# Nanobody mutations against zebrafish Lrrc39

The target is leucine-rich repeat-containing protein 39 (Lrrc39) from Danio rerio. The nanobody is modelled against a site made of loops, where acidic side chains lie among polar, basic and hydrophobic ones.

Target sequence: MTGVTVCCGTVNSIKALWETRIKKTKDDLKKEKEQKDRRAVGRLTGAWEDRIILAKLKEKIVTEEGRVILRIEKEEWKTLPPALVQLSQIQEWQLHRIGLQRIPRFISSFQSLIVLDLSRNSVTEIPKEIGKLTRLRELLLSYNRVSYVPEELGCCENLEKLELAMNRDLDELPTQLSNLKKLSHLDLSMNQFTTIPDCVVNLPSLEWLDMGSNILETLPDNIHRMEKLHTLWLPRNELEYLPDNISRMKSLDTLVLSKNKLRDIPPLMEGMSNLRFVNFRDNPLTYDVTLPDLNEDVEEEENDREMFGREFMNFYIQEARKRGSQNFTSVLNVMLEGVSETA

Starting nanobody: EVQVVESGGGLVQPGGSLRLSCAASGFTFSRYSYAMAWYRQAPGNQHERVAIITSGGSTNYPDSVKGRFTISRDNAKNTGYLQMNSLKSEDTAVYYCAARYWSETGYRPEYDYWGQGTQVTVSS

This is the structural model for those sequences.
Amino acid sequence: MTGVTVCCGTVNSIKALWETRIKKTKDDLKKEKEQKDRRAVGRLTGAWEDRIILAKLKEKIVTEEGRVILRIEKEEWKTLPPALVQLSQIQEWQLHRIGLQRIPRFISSFQSLIVLDLSRNSVTEIPKEIGKLTRLRELLLSYNRVSYVPEELGCCENLEKLELAMNRDLDELPTQLSNLKKLSHLDLSMNQFTTIPDCVVNLPSLEWLDMGSNILETLPDNIHRMEKLHTLWLPRNELEYLPDNISRMKSLDTLVLSKNKLRDIPPLMEGMSNLRFVNFRDNPLTYDVTLPDLNEDVEEEENDREMFGREFMNFYIQEARKRGSQNFTSVLNVMLEGVSETA
Amino acid sequence: EVQVVESGGGLVQPGGSLRLSCAASGFTFSRYSYAMAWYRQAPGNQHERVAIITSGGSTNYPDSVKGRFTISRDNAKNTGYLQMNSLKSEDTAVYYCAARYWSETGYRPEYDYWGQGTQVTVSS
């Protein structure tokens, strides 16, 4: 039962302390039951319940890689009891599929928290007290019911990873989110965002962004301000055009644009030398372009290049220039007429 | 049975106003995570999204109609609206209402509902 591999005896000491407390609680309960036989003692029921709940919570403590973790999975805990504050040295909460409906306001007592993983619950609200967790590095709330993110999340100055995928009514973020100077990973997929919020564009350290399965129609013209972004997931949106400034995203390595409404590829993207993976599958591109097949005798699964990859992108751009010398005026006129109708 | 029905189209002079309605039946906007959107299509042109309102109430418009069109919804009446002001001849099109569905597992296009459209004609 002493699985501590780090020189910190905190985990072993915590387990030993809790085991002693569990035993004492059971002994006390036995004495109280004997008194209850002679009279009703309603006030002891509350204290007894707190000791039992705390004992159950202590059984959920594990130690991995030197971290003290509260781990509960697939066991119903719609709320977390205030007695949990007695375990404020916990560094991670891993609470999955427990039916949790809210993050308790006493979360602020957990000043040692580094990871708060509440994925796949029923959380509707992030309390403002989240802003007191200045050591927090990861906040994972995917597959919940969060519809509002408090501005105080911007106070979590050490936050590196934020996941809010599949919070199906989430459609905006507070401007203060741009205060997260260390945020490098942001998952906003499967929500109802209609644009990339300005606060996301202004995140200075963001390296990875997923906004797939939203309802984006355009990207911001200033998207190139995301200087450290190397991975951008935008599949299953309604993007009709890419801003020309996308070509100025110098760190971009991976760009997924599948299942959008894109008609064209900005020609300047040909110069994006860092772009290794780009996916245009399932877009209504104006020109029907087929890459030359160098191995015609081989009919295997090497066809992953269809509307995919940098080779396709560059070939499409070159073909569009060729066909555009004859058809460019007509395509441009249709685009200009469409803009004139919408403008 | 589930459906959406547009109404309120018609003939209007440039500078005029119209209010389109999108009445839903067979489902309730507020019970499910539906976004409501308006699309338009003029002859020879592609569908263009002109307004969207999310289940959370956020709205978005393309530059061509921003400031002139306003989308709203009344969940009690299970109805969405598009207020179109300062209409131009370029706004002449068939306008379609769409209800876009989000499930617990994400966007579910097989549960999207589209109206049959209502004609808006802007001419002097």
């Amino acid at each position: 039962m002493t699985g501590v591999t780090v020189c910190c005896g905190t985990v072993n000491s915590i387990k030993a302390l809790w085991e002693t407390r569990i035993k004492k609680t059971k002994d006390d309960l036995k004495k109280e039951k004997e008194q209850k036989d002679r009279r009703a003692v309603g006030r002891l029921t509350g204290a007894w319940e707190d000791r039992i709940i705390l004992a159950k919570l202590k059984e959920k403590i594990v130690t991995e890689e030197g971290r003290v973790i509260l781990r509960i999975e697939k066991e119903e805990w719609k709320t977390l009891p205030p007695a949990l504050v007695q375990l404020s040295q916990i560094q991670e909460w891993q609470l999955h599929r427990i039916g949790l409906q809210r993050i308790p306001r006493f979360i602020s007592s957990f000043q040692s928290l580094i990871v708060l993983d509440l994925s796949r619950n029923s959380v509707t609200e992030i309390p403002k007290e989240i802003g007191k967790l200045t050591r927090l590095r990861e906040l994972l709330l995917s597959y919940n019911r969060v519809s509002y993110v408090p501005e105080e999340l911007g106070c979590c100055e050490n936050l590196e990873k934020l996941e809010l995928a599949m919070n199906r009514d989430l459609d905006e973020l507070p401007t203060q989110l741009s205060n997260l100077k260390k945020l490098s990973h942001l998952d906003l997929s499967m929500n109802q965002f209609t644009t990339i919020p300005d606060c996301v564009v202004n995140l200075p350290s963001l390296e990875w962004l997923d906004m797939g399965s939203n309802i984006l129609e355009t990207l911001p013209d200033n998207i190139h301000r995301m200087e450290k972004l190397h991975t951008l997931w935008l599949p299953r949106n309604e993007l009709e055009y890419l801003p020309d400034n996308i070509s100025r995203m110098k760190s971009l390595d991976t760009l997924v644009l599948s299942k959008n409404k894109l008609r064209d590829i900005p020609p300047l993207m040909e110069g994006m030398s860092n772009l290794r993976f780009v996916n245009f599958r399932d877009n209504p591109l104006t020109y029907d372009v087929t890459l030359p097949d160098l191995n015609e005798d081989v009919e295997e699964e090497e066809n992953d290049r269809e509307m995919f990859g940098r080779e396709f992108m560059n070939f499409y751009i070159q073909e569009a220039r060729k066909r555009g010398s004859q058809n460019f005026t007509s395509v441009l006129n249709v685009m200009l007429e469409g803009v004139s109708e919408t403008a | 049975e589930v459906q959406v029905v547009e109404s309120g189209g018609g003939l209007v002079q440039p500078g005029g106003s119209l209010r389109l309605s999108c009445a839903a039946s067979g489902f309730t906007f507020s019970r499910y995570s539906y976004a409501m959107a308006w699309y338009r299509q003029a002859p020879g042109n592609q569908h263009e999204r002109v307004a969207i309102i999310t289940s959370g109430g956020s709205t978005n418009y393309p530059d061509s109609v921003k400031g002139r069109f306003t989308i709203s919804r009344d969940n009690a009446k299970n109805t969405g609206y598009l207020q179109m002001n300062s209409l131009k001849s370029e706004d002449t099109a068939v306008y379609y209402c769409a209800a876009r569905y989000w499930s617990e597992t994400g966007y579910r296009p097989e549960y999207d509902y589209w109206g049959q459209g209502t004609q808006v004609t802007v001419s002097s």

All structures and binding changes here are computed predictions, not measurements. Residues are numbered sequentially along each chain, without an antibody numbering scheme.

In the starting design, binder S33 in CDR1 and T54, S55 and S58 in CDR2 form hydrogen bonds across target R168, D169, D171 and Q192. Binder W102 in CDR3 rests against target R168, N191, Q192 and I215. Nearby, binder R49 makes salt bridges with target E217 and E238, and binder Y39 and R100 also engage E238.

## S33Q/G56N/R100K

With S33Q/G56N/R100K, a mutation in each CDR, predicted affinity falls. Binder S33 hydrogen-bonds to target R168 and D169, whereas the longer glutamine only grazes them. N56 adds a hydrogen bond to the backbone of target S147, and K100 keeps the salt bridge to target E238. Binder W102 loses its packing against target R168 and N191. The losses at S33 and W102 may outweigh the gains, but no single mutation can be blamed. The starting design stays.

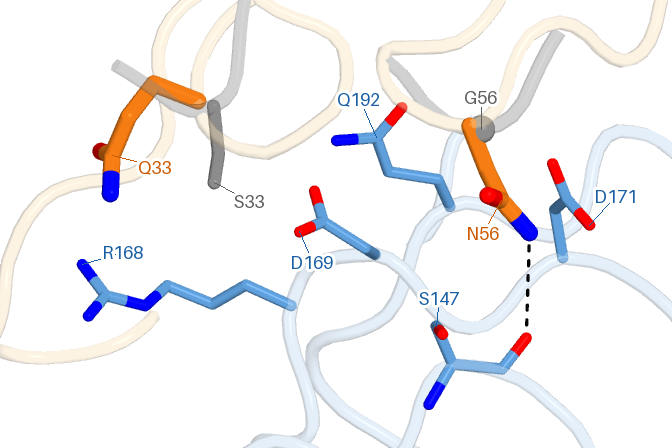
S33Q and G56N are shown with target S147, R168, D169, D171 and Q192, with old side chains gray, new ones orange and target residues blue. In every panel, a dashed line is a polar contact in that particular model; the text follows the consensus of the predictions, so the two can differ.

## S103G

S103G in CDR3 leaves predicted affinity about the same. Serine and glycine both merely brush target M166 and R168, so the hydroxyl seems to contribute little. Binder S33 loses its hydrogen bond to R168 at no evident cost. The mutation is not kept.

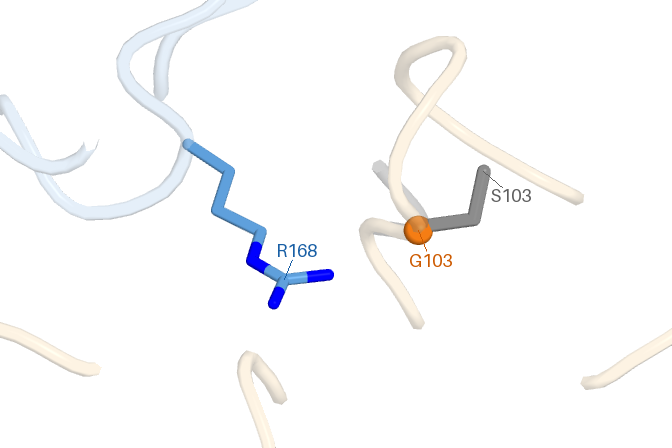
S103G is shown beside target R168.

## G56K/T105Y

The G56K/T105Y variant is a better predicted binder. In CDR2, G56 hardly reaches target D169 and D171. Lysine lies against both, forms a salt bridge with D171 and hydrogen-bonds to the backbone of target S147. In CDR3, Y105 skims target M166 and M190 just as threonine does. A long, positive side chain in an acidic patch is the likelier explanation, although the mutations are not tested apart. This becomes the best design so far.

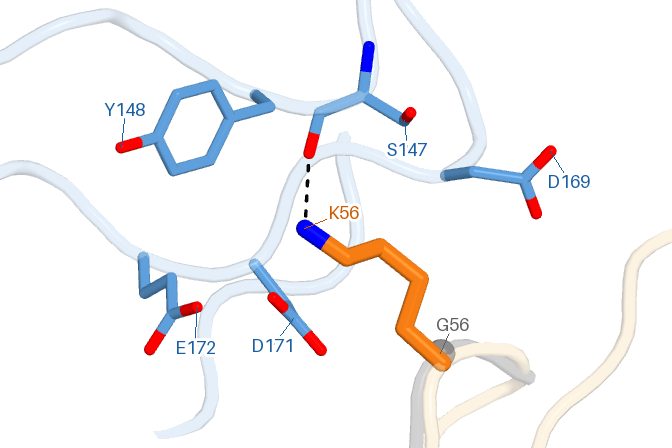
G56K is shown with target S147, Y148, D169, D171 and E172, the old binder overlaid on the new pose.

## T54H/E104S/Y105L

T54H/E104S/Y105L is expected to reduce affinity sharply. Beforehand, binder T54 sits against target D171 and Q192 and hydrogen-bonds to D171, while E104 and Y105 in CDR3 make only glancing contact around target M166. The variant cannot be placed reliably on the target, so its contacts are unknown. Histidine may be too bulky for the space threonine fills, though the CDR3 changes could also matter. All three are dropped.

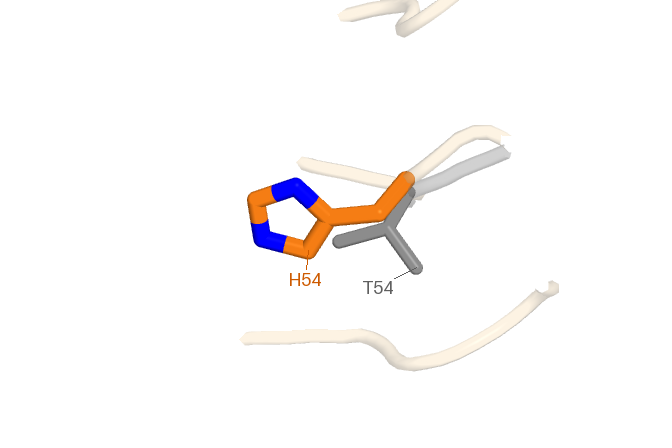
T54H is shown with the old binder overlaid on the new pose and no target residue near enough to draw.

## S33H/T54H

By the model, S33H/T54H is far less likely to bind. It replaces two small hydroxyl-bearing residues that together hydrogen-bond to target R168, D169, D171 and Q192, and again no dependable binding arrangement emerges. T54H is common to this variant and the previous one, which points to crowding at position 54 without proving it. G56K/T105Y remains the best design so far.

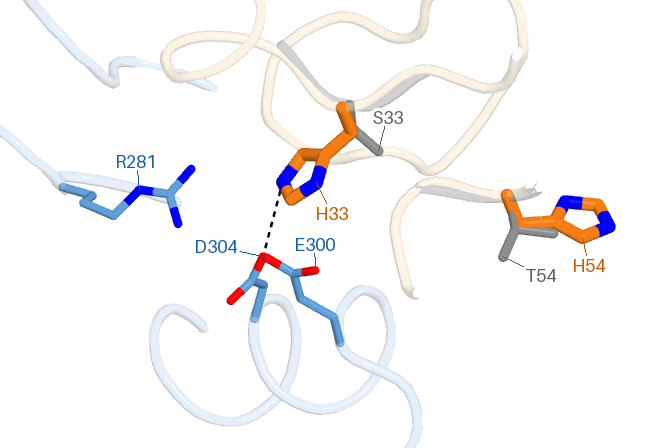
S33H and T54H are shown with target R281, E300 and D304, the old binder overlaid on the new pose.

## R31E/Y32G/S103G

Predicted affinity rises with R31E/Y32G/S103G. CDR1 positions 31 and 32 have no persistent contact with the target before or after, and position 103 stays at the fringe of target M166 and R168. The only new contact is between binder framework Q46 and target P284, so the contacts do not readily explain the gain. Since S103G alone is neutral in the starting design, an indirect effect of CDR1 charge or flexibility is possible. All three mutations are carried forward.

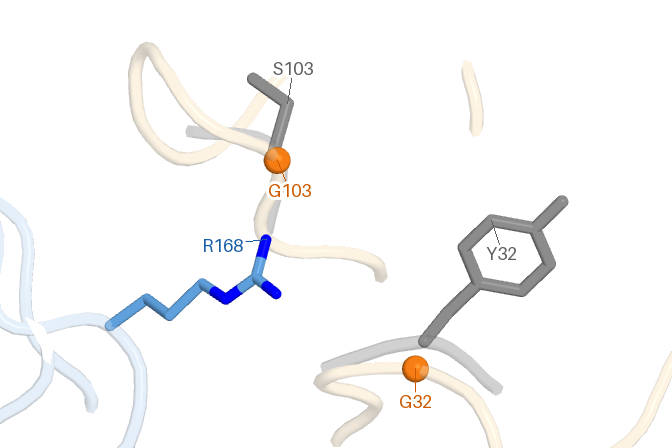
S103G and Y32G are shown with target R168.

## Y107W

Y107W in CDR3 makes no clear difference to predicted affinity. Tyrosine has no lasting contact, while the larger indole rests against target R236. Binder K56 gains a salt bridge to target E172, but binder S33 loses a hydrogen bond to target Q192, and the Q46 contact with target P284 goes. These shifts may offset one another. The best design so far is unchanged.

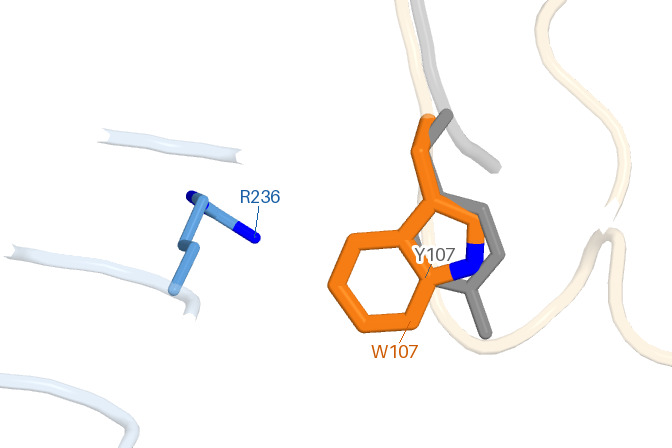
Y107W is shown beside target R236.

## G103S

Restoring serine with G103S gives about as good a predicted binder. Either residue only skirts target M166 and R168. Among the shifts elsewhere, binder S33 trades a hydrogen bond with target Q192 for one with R168. Glycine stays, but the result suggests that the earlier gain from R31E/Y32G/S103G comes from its CDR1 mutations.

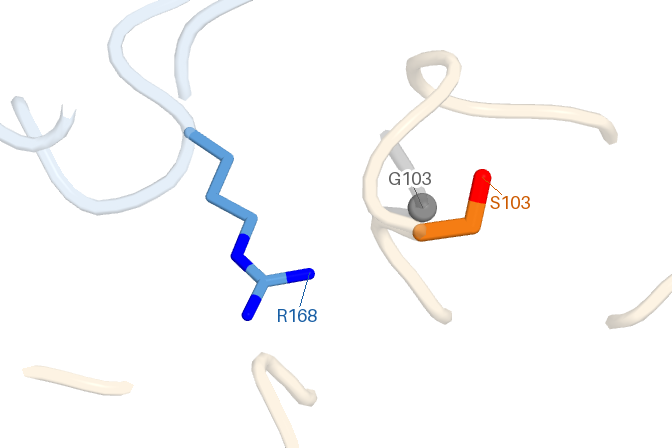
G103S is shown beside target R168, the old binder overlaid on the new pose.

## P62K/A98V/Y107W

P62K/A98V/Y107W is expected to enhance affinity. Framework P62 simply rests on target E217, whereas lysine forms salt bridges with both E217 and E240. V98, at the base of CDR3, has no regular target contact, like the alanine it replaces, and W107 lightly touches target S213, N214 and R236. Binder K56 also reaches target E172, while binder R108 comes near the like-charged R236. Because Y107W alone changes little, charge pairing by K62 is the most plausible cause, though it is not isolated. This variant becomes the best design so far.

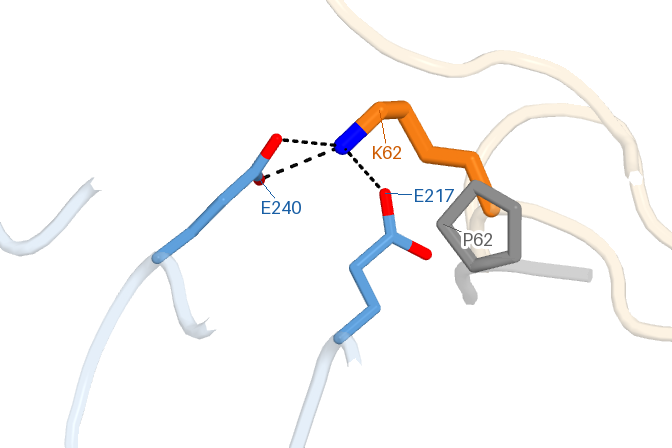
P62K is shown with target E217 and E240.

## E31S/V98A/W107Y

E31S/V98A/W107Y is a slightly poorer predicted binder. Positions 31 and 98 remain out of regular contact, and tyrosine at 107 gives up tryptophan's light touch on target S213, N214 and R236. That loss could account for a small decline, as could indirect effects of the other mutations. None is kept.

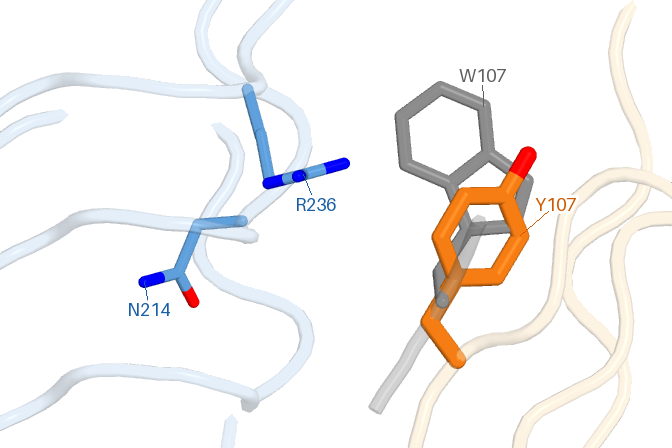
W107Y is shown with target N214 and R236.

## K56R/S58N/V98A

Predicted affinity holds roughly level with K56R/S58N/V98A. Arginine reproduces lysine's salt bridges to target D171 and E172 and its hydrogen bond to the S147 backbone. N58 keeps serine's hydrogen bond to D171 and adds packing there, while A98 stays off the interface. Both CDR2 swaps preserve the existing chemistry, which probably explains why they are tolerated. The best design so far stands.

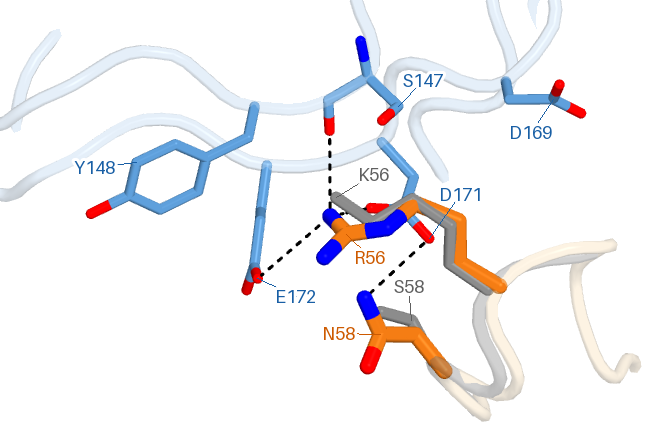
K56R and S58N are shown with target S147, Y148, D169, D171 and E172.

## E31S/V98A/G103D

By the model, E31S/V98A/G103D is about as likely to bind as the best design so far. Aspartate at 103 could in principle pair with target R168, but it only grazes that residue and M166. Positions 31 and 98 still make no stable contact, and binder W107 gains packing against target I215 without evident benefit. The variant is set aside.

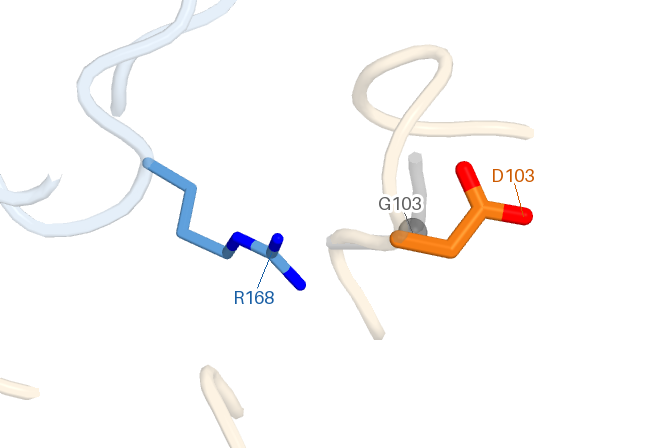
G103D is shown beside target R168.

## E31S/G103S

E31S/G103S is expected to leave affinity essentially unchanged. S31 stays off the interface, while S103 touches target T25 and makes a backbone hydrogen bond to target R168. The binder's N-terminus picks up contacts with target E19, and binder K56 loses its salt bridge to target E172. The extra contacts bring no net gain, and the mutations are not adopted.

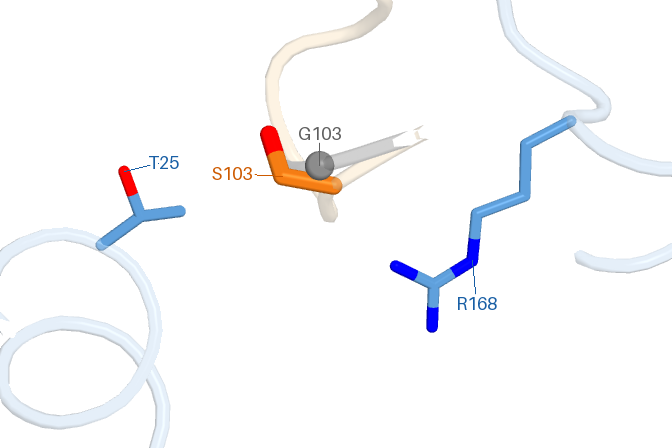
G103S is shown with target T25 and R168, the old binder overlaid on the new pose.

## E31S/V98A/G103S

With E31S/V98A/G103S, predicted affinity hardly moves. S31 and A98 have no consistent target contact, and S103 only brushes target M166 and R168. The variant is not kept. It shares E31S/V98A with the slightly poorer E31S/V98A/W107Y, which suggests that losing tryptophan causes that small decline.

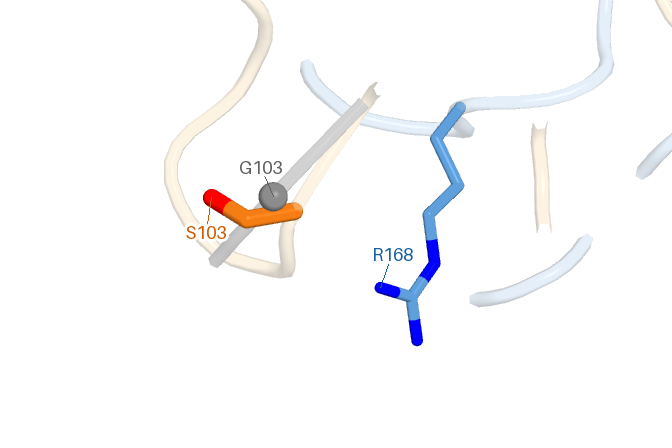
G103S is shown next to target R168, the old binder overlaid on the new pose.

## The overall best design

The best design is R31E/Y32G/G56K/P62K/A98V/S103G/T105Y/Y107W, a far better predicted binder than the start, with a confidently modelled interface.

Final nanobody: EVQVVESGGGLVQPGGSLRLSCAASGFTFSEGSYAMAWYRQAPGNQHERVAIITSKGSTNYKDSVKGRFTISRDNAKNTGYLQMNSLKSEDTAVYYCVARYWGEYGWRPEYDYWGQGTQVTVSS

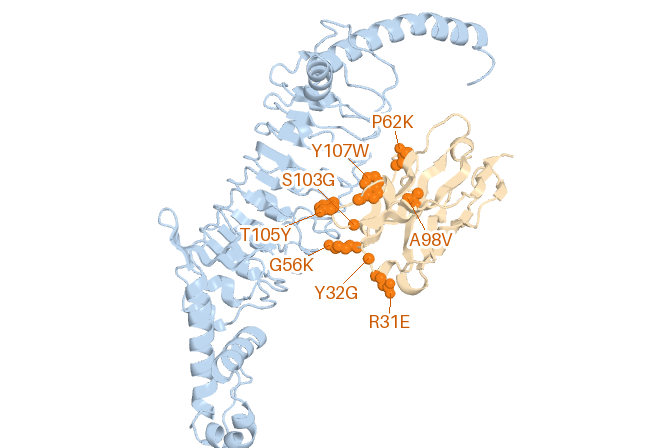
The whole final complex is shown with the target pale blue, the binder pale orange and side chains that differ from the start as orange spheres.

## What this target wants from a binder

The predictions favor long, positive side chains facing the target's acidic patches. Lysine or arginine at binder position 56 pairs with target D171 and E172, K62 with target E217 and E240, and R49 and R100 with target E238.

They also favor keeping small hydrogen-bonding residues at binder positions 33, 54 and 55, against target D169, D171 and Q192, while position 58 accepts serine or asparagine. Binder W102 and I52 supply hydrophobic packing around target I215, though neither is varied here.

Position 103 tolerates glycine, serine or aspartate. Tryptophan at 107 may help slightly, and replacing R31 and Y32 appears to help indirectly. The main thing to avoid is added bulk at 33 or 54: every variant that includes it is a poorer predicted binder, and those with T54H are far poorer.